Student: The target is a MoaD/ThiS family protein from a Bacillota bacterium: MARIVLHLTLRKHAEEKEIELSLQEPMPLLGFLASRQIPADQVGLVVRNGRWEDKNTCLIHNDDRIELFPFLQGG

The starting binder is an antibody Fv: VH: QVQLQQSGAELVKPGASVKLSCKASGYNIIFGFMQWVKQRPGQGLEWIGEIMAILDRLNYNQKFKGKATLTVDTSSSTAYMQLSSLTSEDSAVYYCANQIYLDTYWGQGTTLTVSS VL: DVVMTQTPLSLPVSLGDQASISCRSSQSLLDRNGNNRLHWYLQKPGQSPKLLIYKASNRASGVPDRFSGSGSGTDFTLKISRVEAEDLGVYFCSQDYDLTITFGGGTKLEIK

Folding the sequences together gives this model.
């Protein structure tokens, strides 16, 4: 099962913090976001299996852990 | 503009411990992977480890387990690296660096000298 | 650990020359997403390192197009089409394919 974790303000897009997917084929992250009506422009940082990833080219494999973060500004 | 400001040079005795700091500005320090890198004079770069504060996630280079301890204080926007049981092999410039989105930002480095 | 081997160790050039730097990894850096997780940094004299190229061939923000990266799997190349004075320094490759990041030994680009 793939696990997609929404962090901080992105949690407003789902009831659960972690979304589980059973995938027969790899799925583009952008396709997943669209299917869940999560605006891609609200996703800033993507962490795939503990490493940073470009959201525009990221593929979700069935055993992946994907963690999604919004854009935040420091000060 | 993202900036990482590191603490000043340190001169310490063998066997002591030291705590180096890296203050972040221009972004929220809980984001990204705060990494630490060692560079001995005239030599290459050696990755020590990383911390991602929002996940409380630590990854260490096996060589530095037990030598380095990484922490973040979000209230002061400061990352720390403590080096223990210092020897002359620990004399180096230490950098903090943070991977945020598609960019990496580096501090200016802190020189540590361990003298017997 | 993934061992990163850079050649040459020193690369003397004249300004305006083309320069080519090689990086070889002890295992493939091509991940399941089709990304080669190999990155290039430049450390100018007296400065901290700065990212030049990420994922083998992508220029970081603000990096001139005279810098290009190529290669896949275990063999990677950084090219500078026309060396300028600001390009002098030490070039490092790195990998983050797994959770342990390693660097190549560096290549010093210097005036001959």

How does it sit?

Tutor: Numbering is sequential along each chain; HC and LC mark the binder's heavy and light chains, and unmarked residues are the target's. HC Phe31, HC Met52, HC Ile54 and HC Leu55 cover a hydrophobic patch around Phe69. Both chains surround Trp52, while HC Glu50 pairs with Arg51 and LC Arg37 with Glu53. Every structure and outcome here is a computer prediction, not a laboratory measurement.

Student: Does the variant with HC Leu55→His and HC Leu102→Ile hold onto the target as well as before?

Tutor: No, it is predicted to hold less well. HC His55 hydrogen-bonds to His7 and Glu67 but leaves Phe69, and HC Ile102 keeps Trp52 but loses Asp54. Lost packing may outweigh the new bonds, though either mutation could be responsible.

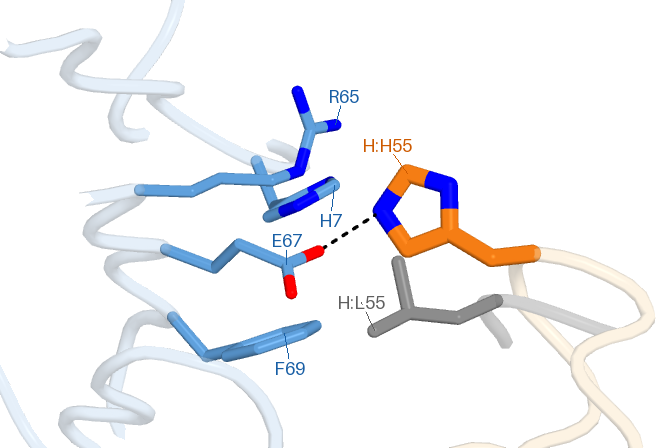
HC Leu55→His near His7, Glu67 and Phe69, with the old side chain gray, the new one orange and target residues blue. Throughout, dashed lines are the polar contacts of just the one model drawn; the description keeps to bonds found in a majority of the models.

Student: Does HC Phe33→Trp enhance binding?

Tutor: No, it reduces predicted binding. The phenylalanine lies against Val47, Gly50 and Trp52, whereas tryptophan keeps only Gly50. The larger ring probably fits this space poorly.

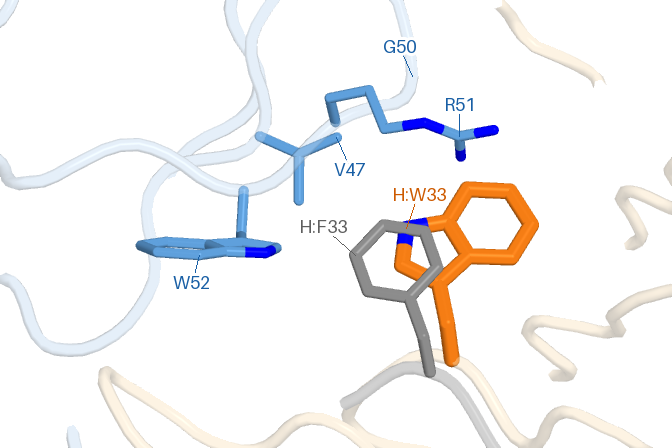
HC Phe33→Trp beside Val47, Gly50 and Trp52.

Student: What's the binding outcome of HC Leu55→Val?

Tutor: A predicted improvement, so this becomes the parent sequence, on which later rounds build until something beats it. Valine keeps Phe69 and withdraws from Glu67, while HC Ile54 gains Leu72. A shorter hydrophobic side chain may suit the ring without crowding the carboxylate.

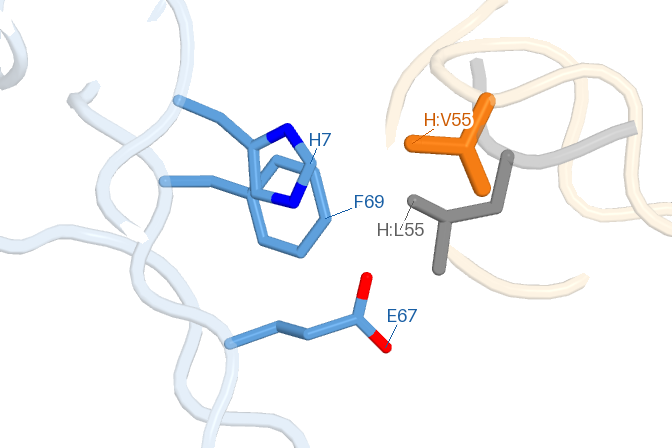
HC Leu55→Val beside Glu67 and Phe69.

Student: Would HC Tyr101→Lys with HC Leu102→Lys make the binder better?

Tutor: Probably, yes, and both join the parent sequence. HC Lys101 trades tyrosine's packing against Gly44 and Phe71 for a hydrogen bond to the Gly44 backbone and contact with Trp52. HC Lys102 keeps Trp52 but loses Asp54. Lysine offers a greasy stem and a polar tip, which may suit this site, though neither mutation is tested alone.

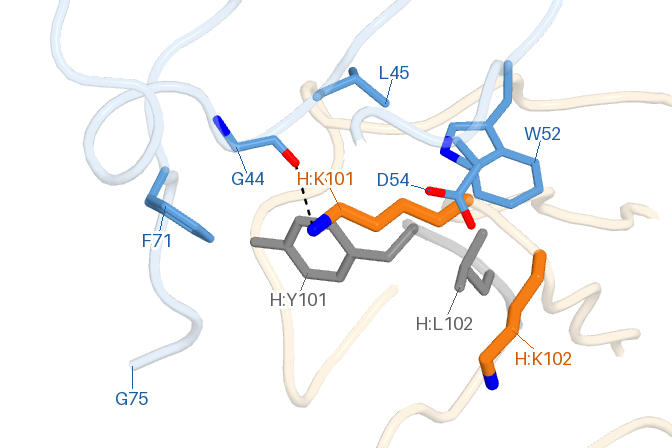
HC Tyr101→Lys and HC Leu102→Lys among Gly44, Trp52, Asp54 and Phe71.

Student: Gain, loss or no change from LC Arg32→Thr?

Tutor: No real change is predicted, so the parent sequence stays. Threonine replaces a like-charge encounter with Arg48 by a hydrogen bond and keeps the His61 contacts. However, LC Asp31 loses its salt bridge to Arg48, perhaps cancelling the benefit.

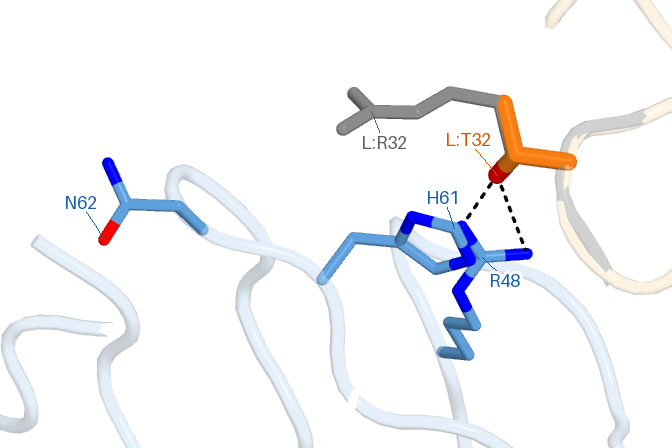
LC Arg32→Thr near Arg48 and His61.

Student: With HC Val55→Leu and LC Asn33→Ala, does the binder hold on as well?

Tutor: No, it is expected to hold far less well. The model cannot place it reliably, so its new contacts are unknown. LC Asn33 had touched Arg48, Glu53 and Leu59 and bonded to the Leu59 backbone, which alanine's side chain cannot do. The other mutation reverses an earlier gain, so both may contribute.

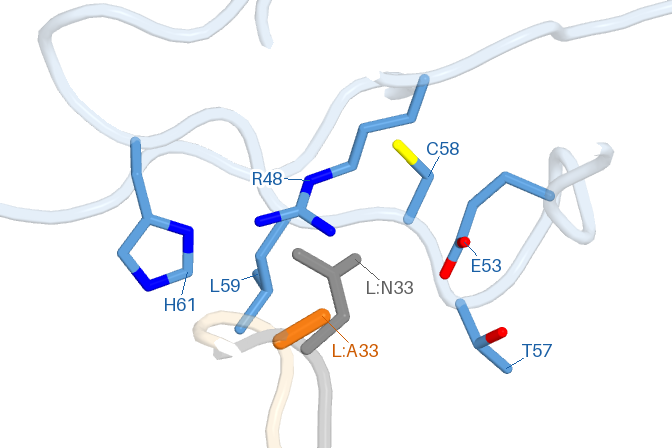
LC Asn33→Ala with Arg48, Glu53 and Leu59.

Student: Does LC Arg37→Trp enhance binding?

Tutor: No, computed binding falls sharply. Arginine makes a salt bridge with Glu53 and a hydrogen bond to the Trp52 backbone; tryptophan merely rests against Arg51. Bulk appears a poor substitute for those polar links.

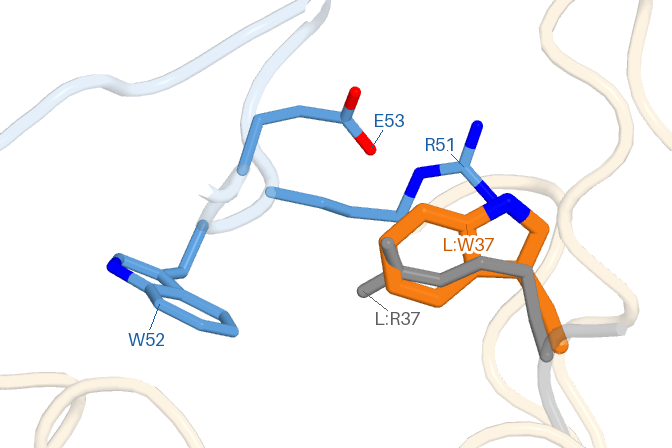
LC Arg37→Trp beside Arg51, Trp52 and Glu53.

Student: What's the outcome of LC Arg32→Ser?

Tutor: No meaningful shift in the prediction. Like threonine, serine bonds to Arg48 and retains His61, while the salt bridge from LC Asp31 disappears.

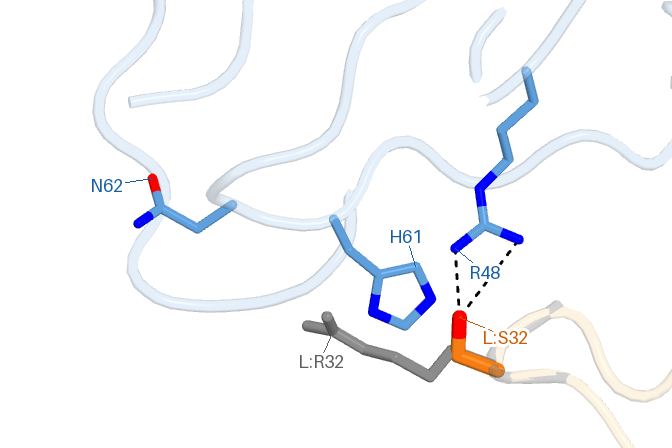
LC Arg32→Ser near Arg48 and His61.

Student: Would HC Glu50→Gln with LC Arg32→Leu make the binder better?

Tutor: Probably not; it looks far worse. Neutral HC Gln50 loses the Arg51 salt bridge, and hydrogen bonds from LC Arg37 to Trp52 and LC Leu99 to Arg51 also go. LC Leu32 keeps His61. Since that position tolerates other substitutions, the missing charge on HC is the likelier cause.

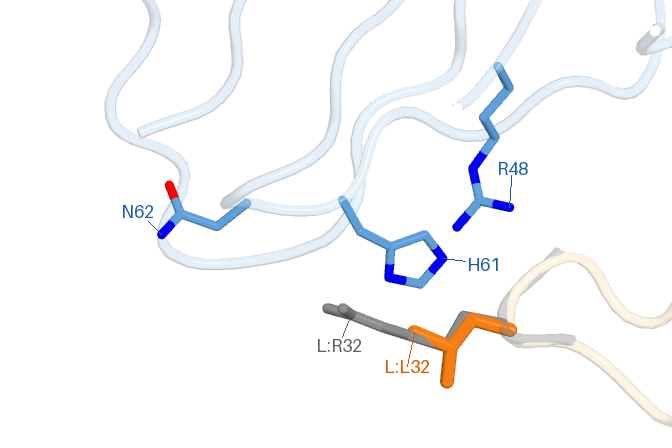
LC Arg32→Leu near Arg48 and His61.

Student: Gain, loss or no change from HC Lys102→Ile with LC Leu99→Asp?

Tutor: A predicted loss. HC Ile102 still touches Trp52, and LC Asp99 keeps the backbone hydrogen bond to Arg51. Neighbors shift, with HC Lys101 leaving Trp52 and HC Phe33 leaving Arg51, but the contacts give no clear explanation.

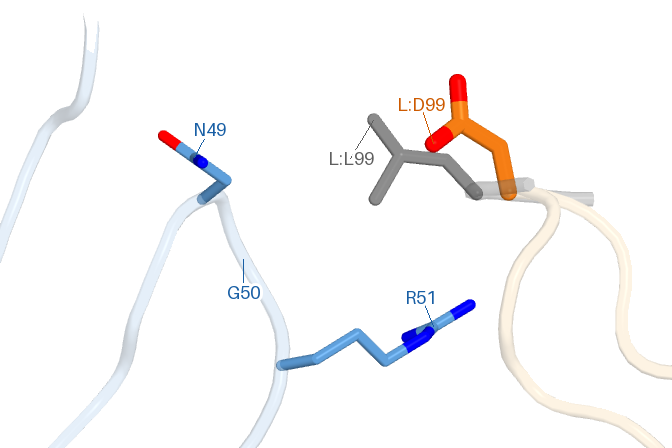
LC Leu99→Asp beside Gly50 and Arg51.

Student: Does the variant with LC Asn33→Tyr and LC Thr100→Ile hold on as well?

Tutor: No, its modelled hold is weaker. LC Tyr33 bonds to Asn49 and Asp64 but abandons Glu53 and the Leu59 backbone. LC position 100 only grazes Arg51 either way, so I suspect the loss of asparagine's compact fit.

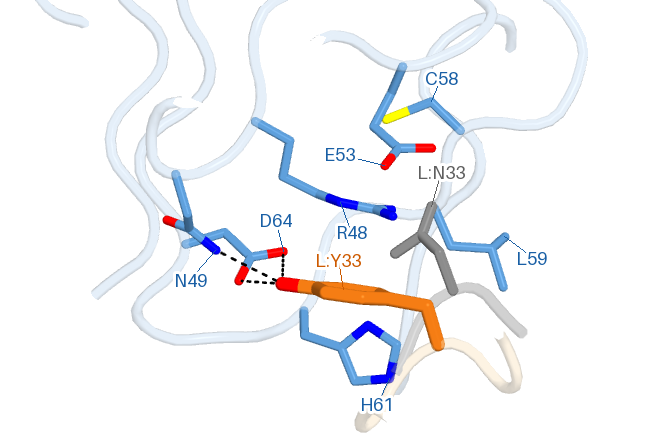
LC Asn33→Tyr among Asn49, Glu53, Leu59 and Asp64.

Student: Does LC Arg32→Lys enhance binding?

Tutor: No, predicted binding is essentially unaltered. Lysine avoids the close approach to Arg48 and keeps both the packing and the hydrogen bond with His61. That bond uses the binder's backbone, which may explain the tolerance here.

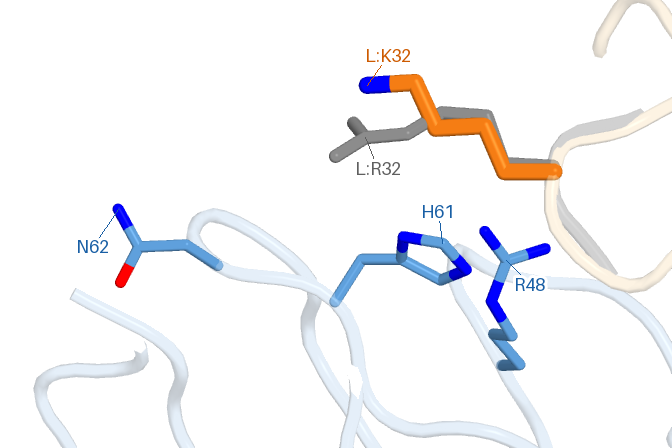
LC Arg32→Lys near Arg48 and His61.

Student: What's the outcome of HC Phe31→Trp with HC Phe33→Ile?

Tutor: A reduction in computed binding. HC Trp31 keeps Leu72 and exchanges Leu45 for Pro70. HC Ile33 loses Val47, Arg51 and Trp52 and scarcely reaches Gly50. That lost packing is a plausible cause, though this round cannot separate the two.

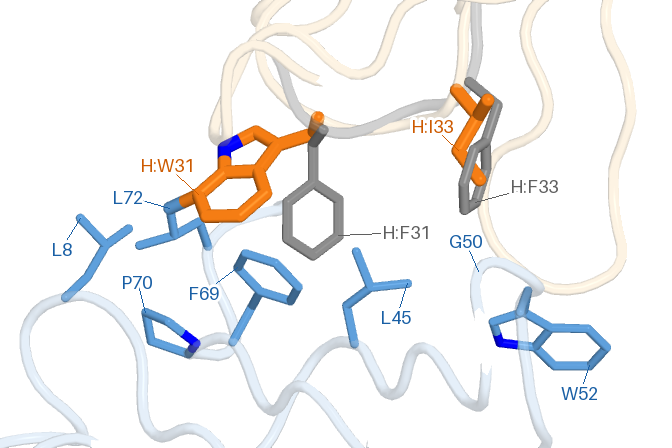
HC Phe31→Trp and HC Phe33→Ile among Leu45, Gly50, Trp52, Pro70 and Leu72.

Student: Would HC Lys101→Ile with LC Arg32→Tyr make the binder better?

Tutor: Probably not; it looks much worse. HC Ile101 touches Trp52, but its side chain cannot hydrogen-bond to Gly44. LC Tyr32 preserves the His61 contacts, which points tentatively to the lost lysine.

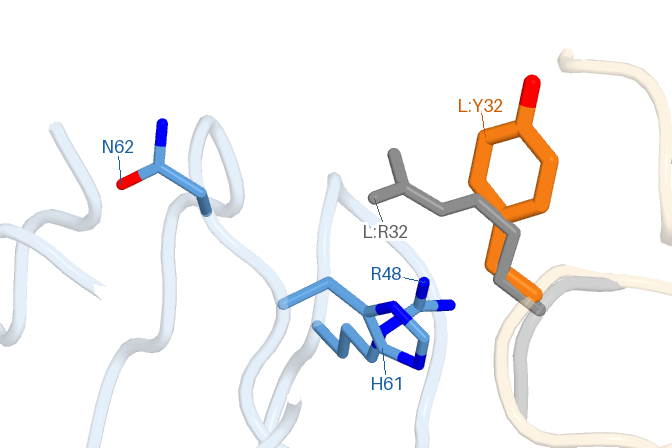
LC Arg32→Tyr near Arg48 and His61.

Student: Gain, loss or no change from HC Phe31→Tyr with HC Met52→Phe?

Tutor: A predicted gain, and both enter the parent sequence. HC Tyr31 keeps Leu45 and Leu72 while adding hydrogen bonds to the backbone of Gly44, Leu45 and Pro70. HC Phe52 covers Leu45, Val47 and Phe69, where methionine reached only Phe69. HC Asn28 also gains a bond to the Gln73 backbone. The hydroxyl, the broader packing or both could account for it.

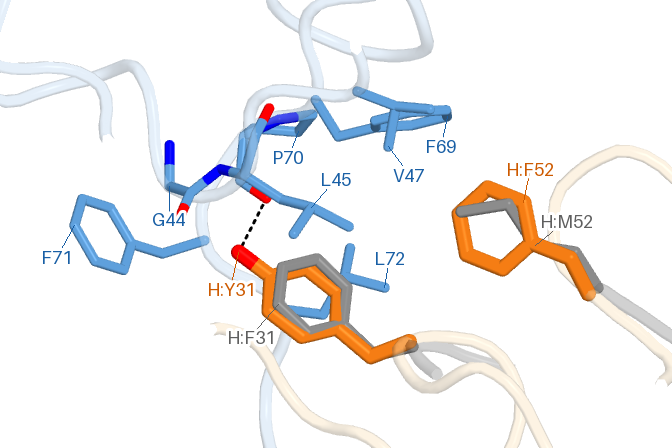
HC Phe31→Tyr and HC Met52→Phe among Gly44, Leu45, Val47, Phe69 and Pro70.

Student: With HC Asn28→Ser and LC Asp96→Glu, does it still hold on as well?

Tutor: Yes, about as well in the prediction, so neither is kept. HC Ser28 loses the Gln73 bond, while LC Glu96 swaps packing and a backbone hydrogen bond with Arg51 for a salt bridge. The effects may be small or may offset each other.

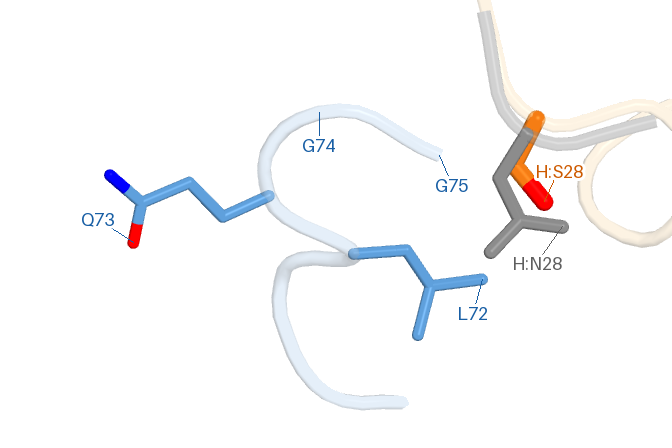
HC Asn28→Ser near Gln73 and Gly75.

Student: Does HC Ile30→Leu enhance binding?

Tutor: No, expected binding is about the same. Both side chains rest on Leu72, and their similar size and greasiness probably make them interchangeable.

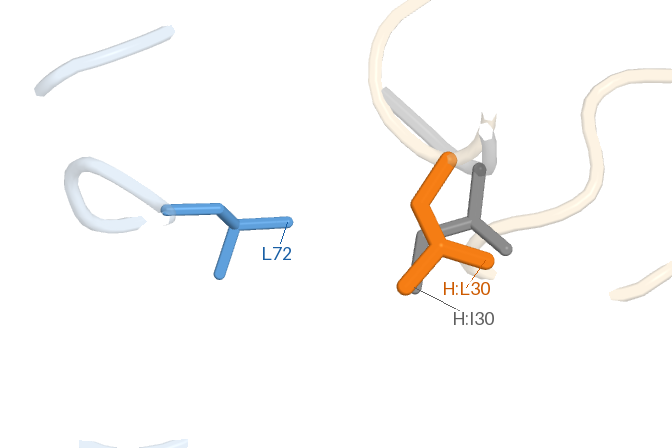
HC Ile30→Leu beside Leu72.

Student: Which design comes out best?

Tutor: The one carrying HC Phe31→Tyr, HC Met52→Phe, HC Leu55→Val, HC Tyr101→Lys and HC Leu102→Lys. It is predicted to bind far better than the start, with a confidently modelled interface: VH: QVQLQQSGAELVKPGASVKLSCKASGYNIIYGFMQWVKQRPGQGLEWIGEIFAIVDRLNYNQKFKGKATLTVDTSSSTAYMQLSSLTSEDSAVYYCANQIKKDTYWGQGTTLTVSS VL: DVVMTQTPLSLPVSLGDQASISCRSSQSLLDRNGNNRLHWYLQKPGQSPKLLIYKASNRASGVPDRFSGSGSGTDFTLKISRVEAEDLGVYFCSQDYDLTITFGGGTKLEIK

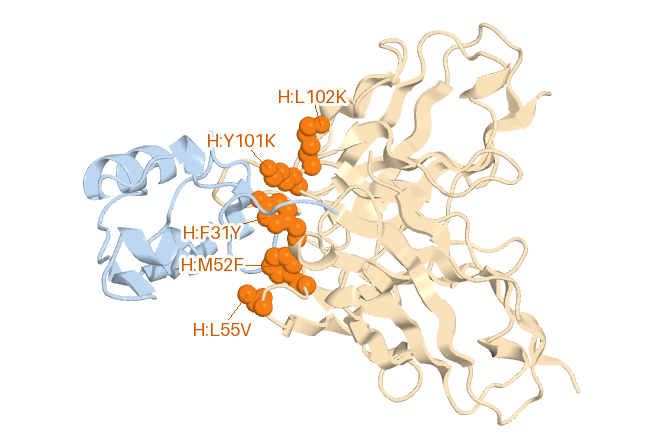
The final complex, with the target pale blue, the binder pale orange and side chains that differ from the start as orange spheres.

Student: So what does this target want from a binder?

Tutor: The predictions favor well-fitted hydrophobic cover over Leu45, Val47 and Phe69, from HC Phe33, HC Phe52 and the small HC Val55. They also favor hydrogen-bond donors reaching the backbone around Gly44, as HC Tyr31 and HC Lys101 do, with HC Lys102 against Trp52. Most of these gains come in pairs, so individual credit is uncertain.

Along Arg51 to Glu53, they favor complementary charges from HC Glu50 and LC Arg37, with compact, polar LC Asn33 reaching Leu59. LC position 32 accepts threonine, serine or lysine, and HC position 30 accepts leucine. They argue against resizing HC Phe33, removing those salt bridges, or giving up bonds to the target's backbone for extra bulk.